# Mutating a nanobody against ribosomal protein L14

The target is bacterial 50S ribosomal protein L14: MRKGLLKCKVGKGMFKGEKIVAFDVVGGKVNSTIVNEKDVEGTFLKVKICKTRRNGNEILVRIPGEPFSSRKIWIPKSRVWVPA

The starting nanobody, numbered sequentially along its chain: QVQLVESGGGSVQAGGSLRLSCAASGSTSSILNMGWFRQAPGKEREGVAALATDSNETYYANSVKGRFTVSLDNAKNTVYLQMNSLKPEDTALYYCAALVAESLSSGEKLGFKYWGQGTQVTVSA

Folding the sequences together gives this model.
């Protein structure tokens, strides 16, 4: 699974060692989630790239969570960076 | 603009249960997350539980996992905190707060912007 960086807004989480993030998703909507601070670098959330939609403009990513609670979300390609 | 009103606080004996409610009104479609915070006298305010409104994903402080449950009634724009197996250490003023996504453009900070007045929970030994 390829690693990616999802552009997001970052704020203080509710709990020690965590941050809250908000990011654009497909459809012009915004989602939020609470993640471990280790999963955030600057204004980017570390994600795993699952696949690209056939139109080439949307990327399915897996956002971090506990081992059993991570979820997949379709993201506009312009919001996802692939590190070298 | 979002207004939040908590209710359901009270006094119970250790081991008891309470259900807190947080009714939201105003521009509720902008709410991304509803959180419960608490503050005991002489202590800093701390997060208790949260719910992401789009996914219904829930988050809990370690001290309340397995005892507290946060839930959302979309029809009523109301978030609940079911508190079971209450301990004296849970005694605090409980606040509901809303995180809103007005814009992801530059210059705006992400944070819980709207807060209720709080509802007192007292757990006696």
């Amino acid at each position: 699974m390829r690693k990616g960086l999802l552009k997001c807004k970052v704020g203080k989480g509710m709990f020690k060692g965590e941050k809250i993030v908000a990011f654009d998703v497909v459809g012009g909507k915004v989602n939020s989630t609470i993640v471990n601070e280790k999963d955030v670098e600057g204004t980017f959330l570390k994600v795993k790239i699952c696949k690209t939609r056939r139109n080439g403009n949307e990327i399915l990513v897996r956002i971090p969570g506990e081992p059993f609670s991570s979820r997949k979300i379709w993201i506009p390609k312009s919001r996802v960076w692939v590190p070298a | 603009q979002v207004q939040l009103v908590e209710s359901g606080g009270g006094s119970v004996q250790a081991g008891g249960s309470l259900r807190l409610s947080c009714a939201a009104s105003g521009s509720t479609s902008s709410i991304l997350n509803m959180g419960w915070f608490r503050q005991a006298p002489g202590k800093e305010r701390e997060g208790v539980a949260a719910l992401a409104t789009d996914s219904n994903e829930t988050y809990y402080a370690n001290s309340v996992k397995g005892r507290f449950t946060v839930s959302l009634d979309n029809a009523k724009n109301t978030v609940y905190l079911q508190m079971n197996s209450l301990k004296p250490e849970d005694t605090a003023l409980y606040y509901c707060a809303a995180l809103v996504a007005e814009s992801l453009s530059s210059g705006e900070k992400l944070g819980f912007k709207y807060w209720g007045q709080g509802t007192q929970v007292t757990v006696s030994a």

Every structure here, and every gain, loss or tie in binding, is a computational estimate rather than a measurement.

## 1. L104->I

Quick pass on L104->I: predicted binding seems unchanged. In the parent, which is the best design so far, this CDR3 leucine rests against the target's K9, F23 and V30. Isoleucine keeps those neighbors and also reaches D24. The two side chains are hydrophobic isomers, and this patch apparently accepts either shape. The parent stays.

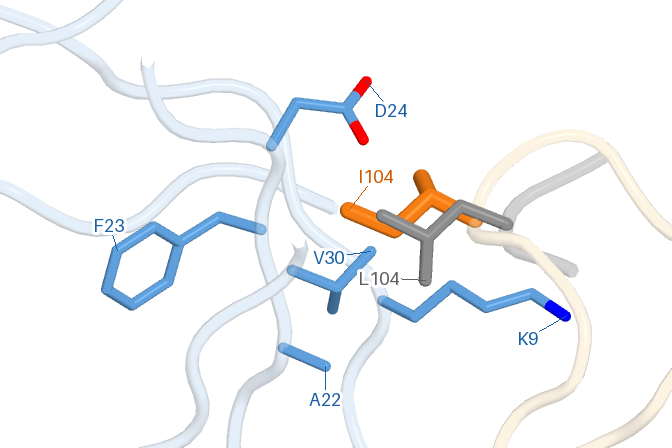
L104->I beside target K9, A22, F23, D24 and V30, with the old side chain gray, the new one orange and target residues blue. Here and below, any dashes link polar atoms that lie close in one sampled model; the text goes by what most predictions agree on, which may be fewer bonds.

## 2. A52->S

A52->S on the target: a probable wash in predicted binding. The CDR2 alanine only grazes target S32, whereas serine hydrogen-bonds to its backbone. The nanobody's D54 also gains a bond to that backbone, and its S103 and S106 bond to target K9. Polar groups must give up water to pair with each other, which may explain why the additions bring no net benefit. Alanine is retained.

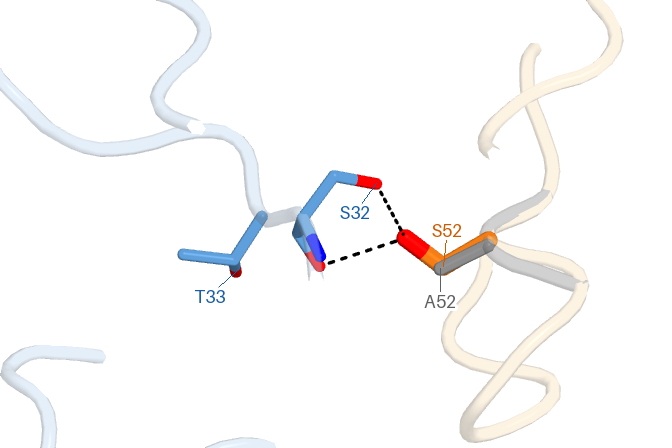
A52->S with target S32 and T33.

## 3. S55->V/A101->D/L110->S

The S55->V/A101->D/L110->S change seems to hurt predicted binding badly. In the parent, S55 in CDR2 lies against target R71, while in CDR3, A101 skims target V30 and L110 covers target K9, V10, I20, V21 and A22. The variant cannot be placed reliably on the target, so its contacts are unknown. Replacing a well-embedded leucine with a small polar residue is a plausible cause, but this variant cannot separate the mutations. All are discarded.

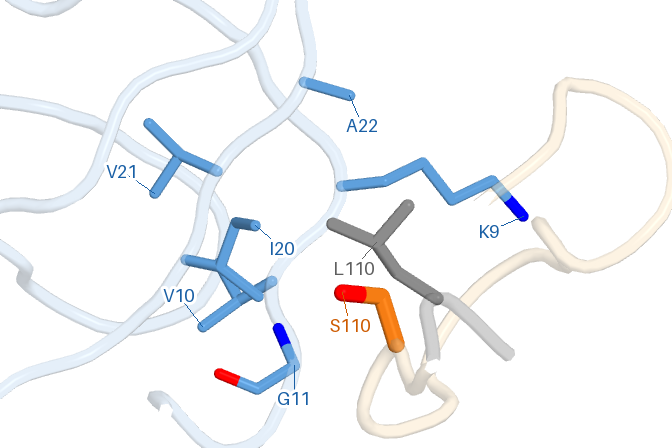
L110->S, with the variant laid onto the parent's pose, near target K9, V10, G11, I20, V21 and A22.

## 4. S103->T

Quick pass on S103->T: it looks neutral in the model. Serine and threonine at this CDR3 position both make only glancing contact with target K9. Threonine's extra methyl group probably finds little to bury against, and the parent is unchanged.

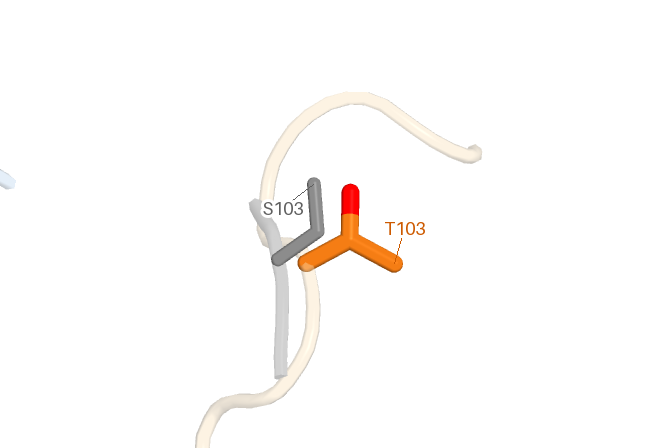
S103->T, with no target residue close enough to draw.

## 5. D54->N

D54->N on the target: a probable improvement in predicted binding. The CDR2 aspartate hydrogen-bonds to target N31, while asparagine bonds to the backbone of target V30. Nearby, the nanobody's L32 loses its side-chain packing against target S32.

Asparagine is nearly the same size as aspartate, but is neutral and has a hydrogen-bond donor. An uncharged group may be cheaper to bring against this target strand than a carboxylate. This variant becomes the parent.

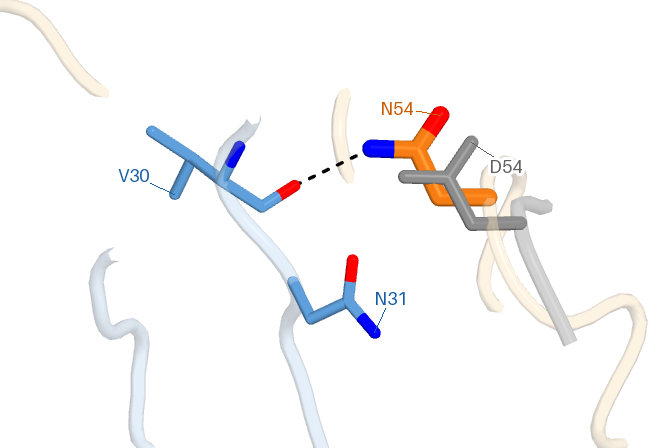
D54->N with target V30 and N31.

## 6. N33->M

The N33->M change seems to help predicted binding. The CDR1 asparagine touches target I20, whereas methionine lies along target S32, T33 and I34. The nanobody's L32 regains its packing against target S32, although its L99 loses contact with target I20. A flexible, nonpolar side chain can follow the surface of a strand without burying an amide, which likely accounts for the gain. M33 joins N54 in the parent.

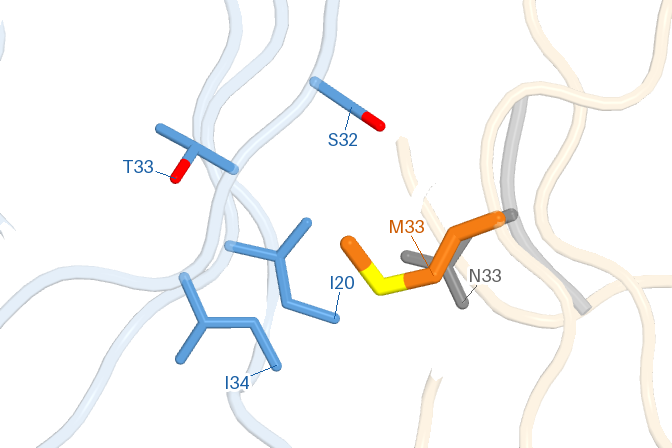
N33->M with target I20, S32, T33 and I34.

## 7. Y59->W

Quick pass on Y59->W: the model sees no real difference. The CDR2 tyrosine sits against target F15 and I34 and hydrogen-bonds to target T33. Tryptophan touches the same residues without that bond, and the nanobody's L99 returns to target I20. The larger ring may make up in packing what it loses in polar contact. Tyrosine stays.

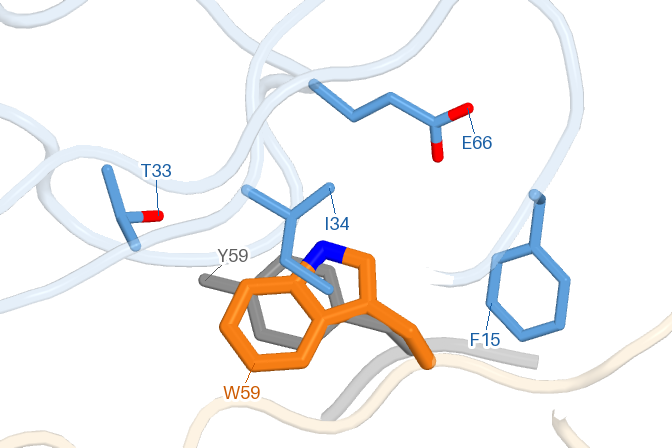
Y59->W with target F15, T33, I34 and E66.

## 8. E57->D

E57->D on the target: probably a wash, by the computed estimate. This CDR2 glutamate lies against target R71, a loop residue, and forms a salt bridge with it. Aspartate is a methylene shorter and keeps the bridge but not the packing. The extra length seems to matter little, and the parent keeps glutamate.

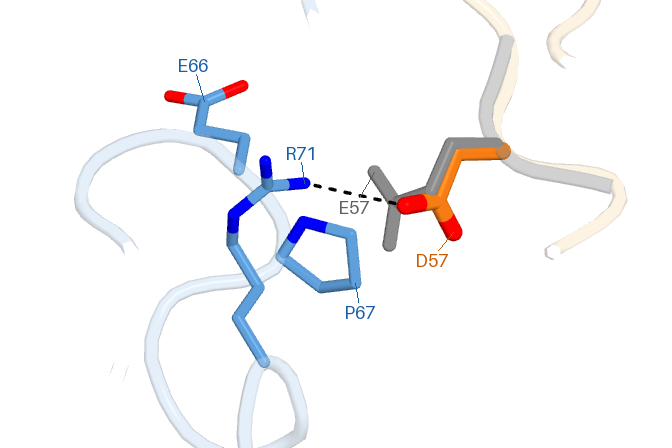
E57->D with target E66, P67 and R71.

## 9. E102->R

The E102->R change seems to do nothing for predicted binding. Neither residue at this CDR3 position holds a lasting contact with the target, which probably explains why even a charge reversal is tolerated. Elsewhere, the nanobody's L99 and L104 gain contact with target I20 and V30 respectively, and its N54 loses a hydrogen bond to target N31. The mutation is not kept.

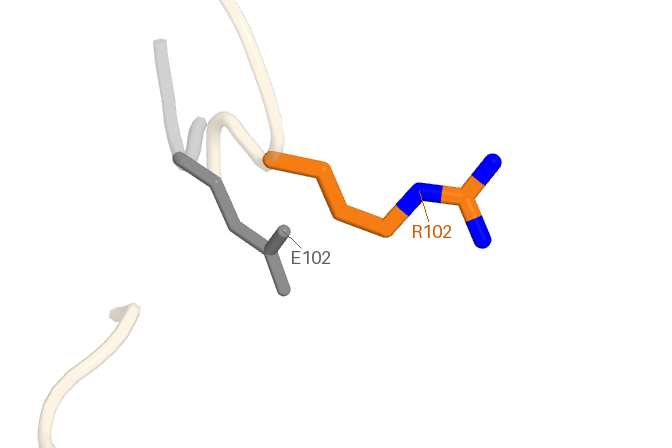
E102->R, with no target residue near enough to show.

## 10. A52->H

Quick pass on A52->H: it seems to hurt predicted binding severely. Where the CDR2 alanine brushes target S32, histidine presses against it and hydrogen-bonds to its backbone. The neighbors fare worse: the nanobody's L32 loses its backbone bond to target S32, M33 loses contact with that serine, and N54 loses its bond to target V30. The nanobody's L104 does pick up target V30.

Since serine is tolerated here, bulk is the likely problem, with the ring displacing the surrounding loops from the target strand. The parent stands.

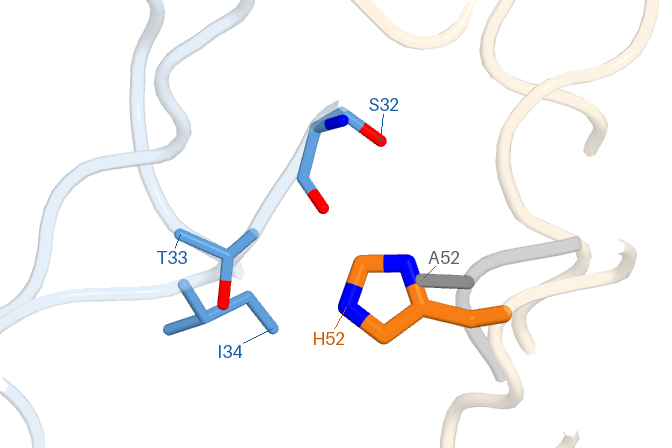
A52->H with target S32, T33 and I34.

## 11. A50->I

A50->I on the target: a probable impairment of predicted binding. The CDR2 alanine touches target M14, and isoleucine extends that contact to I34. The nanobody's M33, A52 and N54 gain contacts with target I20, F68 and N31 respectively. However, framework F37 loses target M14, and the bonds from the nanobody's L32 and N54 to target S32 and V30 disappear. The branched side chain seems to rearrange an already snug interface, so alanine stays.

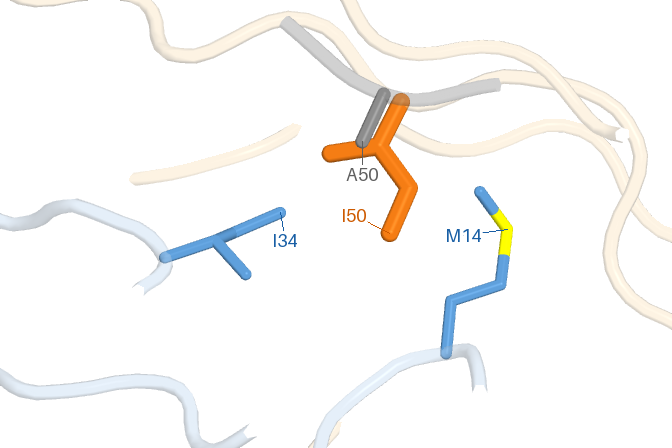
A50->I with target M14 and I34.

## 12. A101->L/E102->K/L104->I

The A101->L/E102->K/L104->I change seems to improve predicted binding. All of these sit in CDR3. A101 and E102 have no persistent target contact, whereas L101 leans on target K9 and K102 just reaches target V30. I104 keeps the leucine's contacts with target A22, F23 and D24 but gives up K9. The nanobody's L32 loses its backbone bond to target S32.

Lysine has a long hydrocarbon stem that a leucine can cover, making L101 an appealing explanation, especially as L104->I and a positive charge at 102 were each neutral in earlier parents. Still, L101 is not tested alone, so the credit belongs to the combination. The whole set enters the parent.

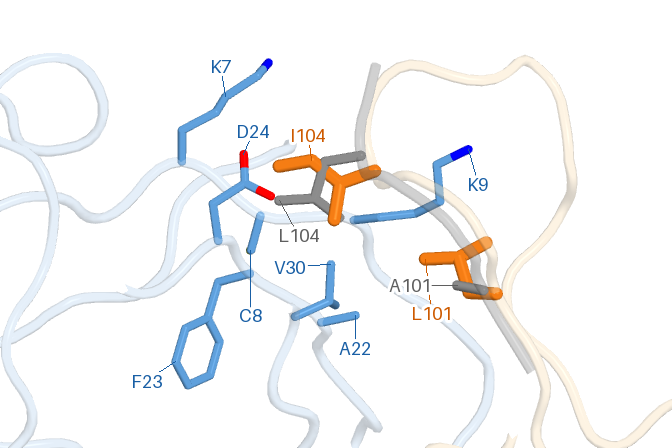
L104->I and A101->L with target K7, C8, K9, A22, F23, D24 and V30.

## 13. M34->V/E57->D/G107->D

Quick pass on M34->V/E57->D/G107->D: predicted binding seems to hold level. Position 34 in CDR1 makes no sustained target contact as either residue. D57 keeps the salt bridge to target R71 but drops the glutamate's hydrogen bond to target T33. In CDR3, D107 is as marginal to target K9 as the glycine is, so the opposite charges form no salt bridge. The nanobody's L32 recovers its backbone bond to target S32. These look like peripheral adjustments, and none is kept.

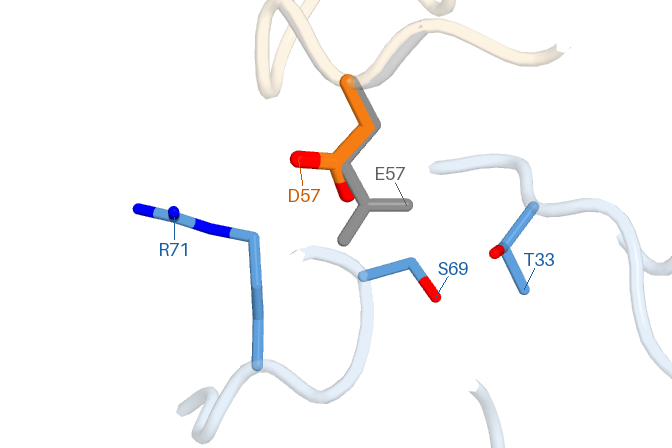
E57->D with target T33, S69 and R71.

## 14. L32->M/E57->D/L99->N

L32->M/E57->D/L99->N on the target: probably a large loss of predicted binding. In CDR1, M32 keeps the leucine's contacts with target V30 and S32 and adds A22. D57 loses both the bond to target T33 and the salt bridge, scarcely reaching R71. In CDR3, L99 rests on target I20, but N99 only brushes I20 and S32.

Because E57->D is neutral alone, suspicion falls on the other mutations. An amide is a poor partner for isoleucine, which points toward N99, though neither it nor M32 is isolated. The parent is retained.

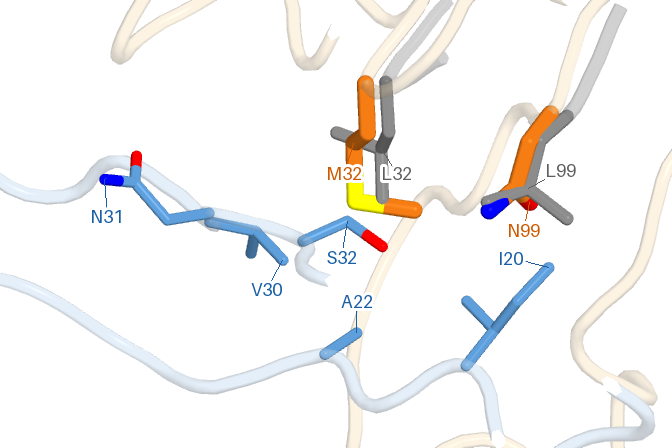
L32->M and L99->N with target I20, A22, V30, N31 and S32.

## 15. E57->D/S103->T/S105->D

The E57->D/S103->T/S105->D change seems to leave predicted binding where it is. D57 loses the glutamate's links to target T33 and R71, and T103 loses the serine's faint contact with target K9. In CDR3, S105 has no stable partner, while D105 forms a salt bridge with target R79 but also approaches the like-charged D24. The nanobody's I104 gains target K9 and R79. Gains and losses may cancel, or the R71 bridge may simply contribute little. The parent stays.

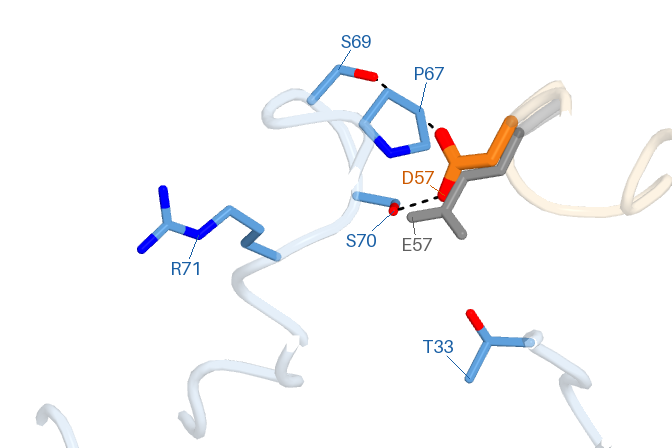
E57->D with target T33, P67, S69, S70 and R71.

## 16. L110->A

Quick pass on L110->A: it seems to cut predicted binding sharply. The CDR3 leucine nestles between target strands, touching K9, V10, G11, I20, V21 and A22. Alanine retains only K9, and a new contact between the nanobody's I104 and target K9 does not compensate.

This single mutation identifies L110 as a likely hydrophobic anchor. It also suggests that shrinking this side chain could have been enough to explain the loss in variant 3. Leucine is kept.

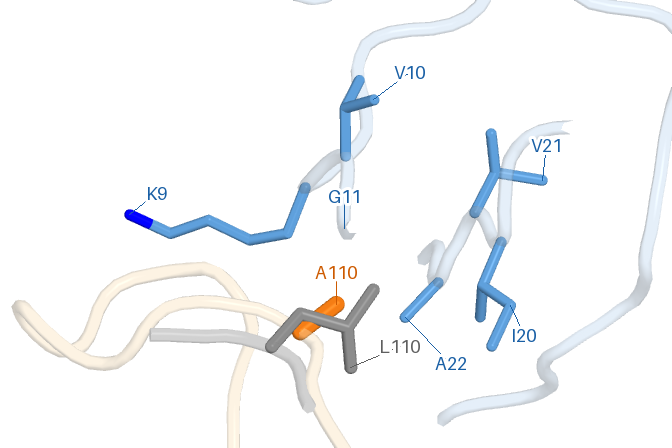
L110->A with target K9, V10, G11, I20, V21 and A22.

## 17. N54->Y

N54->Y on the target: a probable wash in modelled binding. The CDR2 asparagine's hydrogen bond to the backbone of target V30 gives way to a ring lying against target V25, K29, N31 and I73. Packing apparently substitutes for the bond. Both residues are uncharged, consistent with the idea that removing aspartate's charge is what helps here. Asparagine stays.

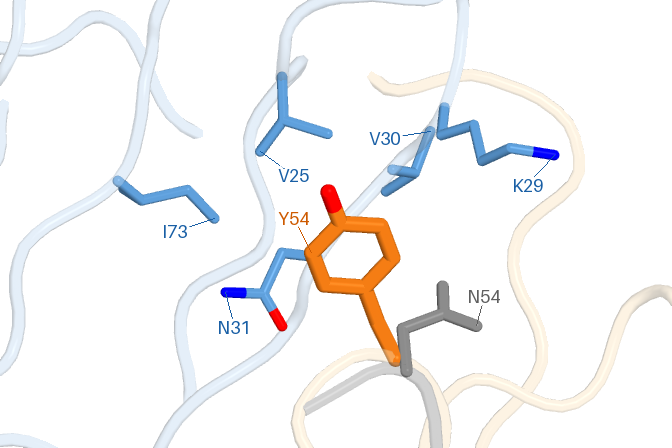
N54->Y with target V25, K29, V30, N31 and I73.

## The resulting design

The best design is variant 12, which carries N33->M/D54->N/A101->L/E102->K/L104->I: QVQLVESGGGSVQAGGSLRLSCAASGSTSSILMMGWFRQAPGKEREGVAALATNSNETYYANSVKGRFTVSLDNAKNTVYLQMNSLKPEDTALYYCAALVLKSISSGEKLGFKYWGQGTQVTVSA

It is predicted to bind far better than the starting nanobody, and its interface is modelled with confidence.

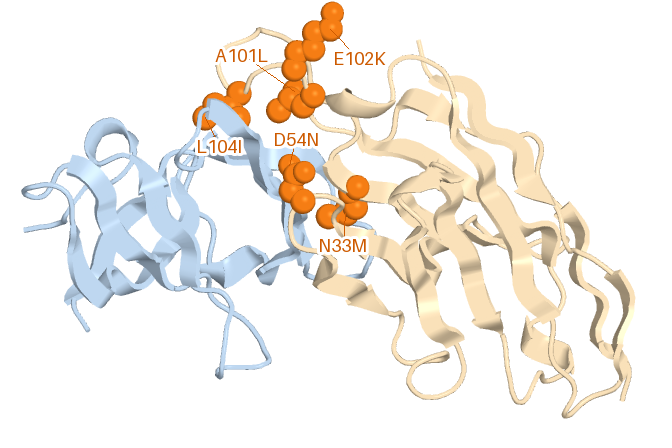
The final complex, with the target pale blue, the nanobody pale orange and side chains that differ from the start as orange spheres.

## What this target wants

The predictions favor hydrophobic coverage of the target's strands. The clearest need is a substantial nonpolar side chain at nanobody position 110, where leucine spans target K9 to G11 and I20 to A22. Around it, L99 and F112 meet target I20, L101 covers target K9, and leucine or isoleucine at 104 lies by target A22 to D24. The backbones of the nanobody's S106 and E108 add hydrogen bonds to target K9.

Along the target strand from V30 to I34, the models favor methionine at nanobody position 33, beside L32, and an uncharged asparagine or tyrosine at 54. Tyrosine or tryptophan at 59 suits target F15 and I34, while the nanobody's F37, A50 and A61 complete the contact with the target's M14 and F15 loop. An acid at 57 can pair with target R71, but that bridge appears negotiable, and positions 102 and 103 tolerate the substitutions tried.

The predictions argue against shrinking L110, adding bulk at 50 or 52 and, less certainly, making 99 polar. They give little reason to chase extra hydrogen bonds or salt bridges for their own sake, and they favor new packing that leaves the neighboring loops seated on the target.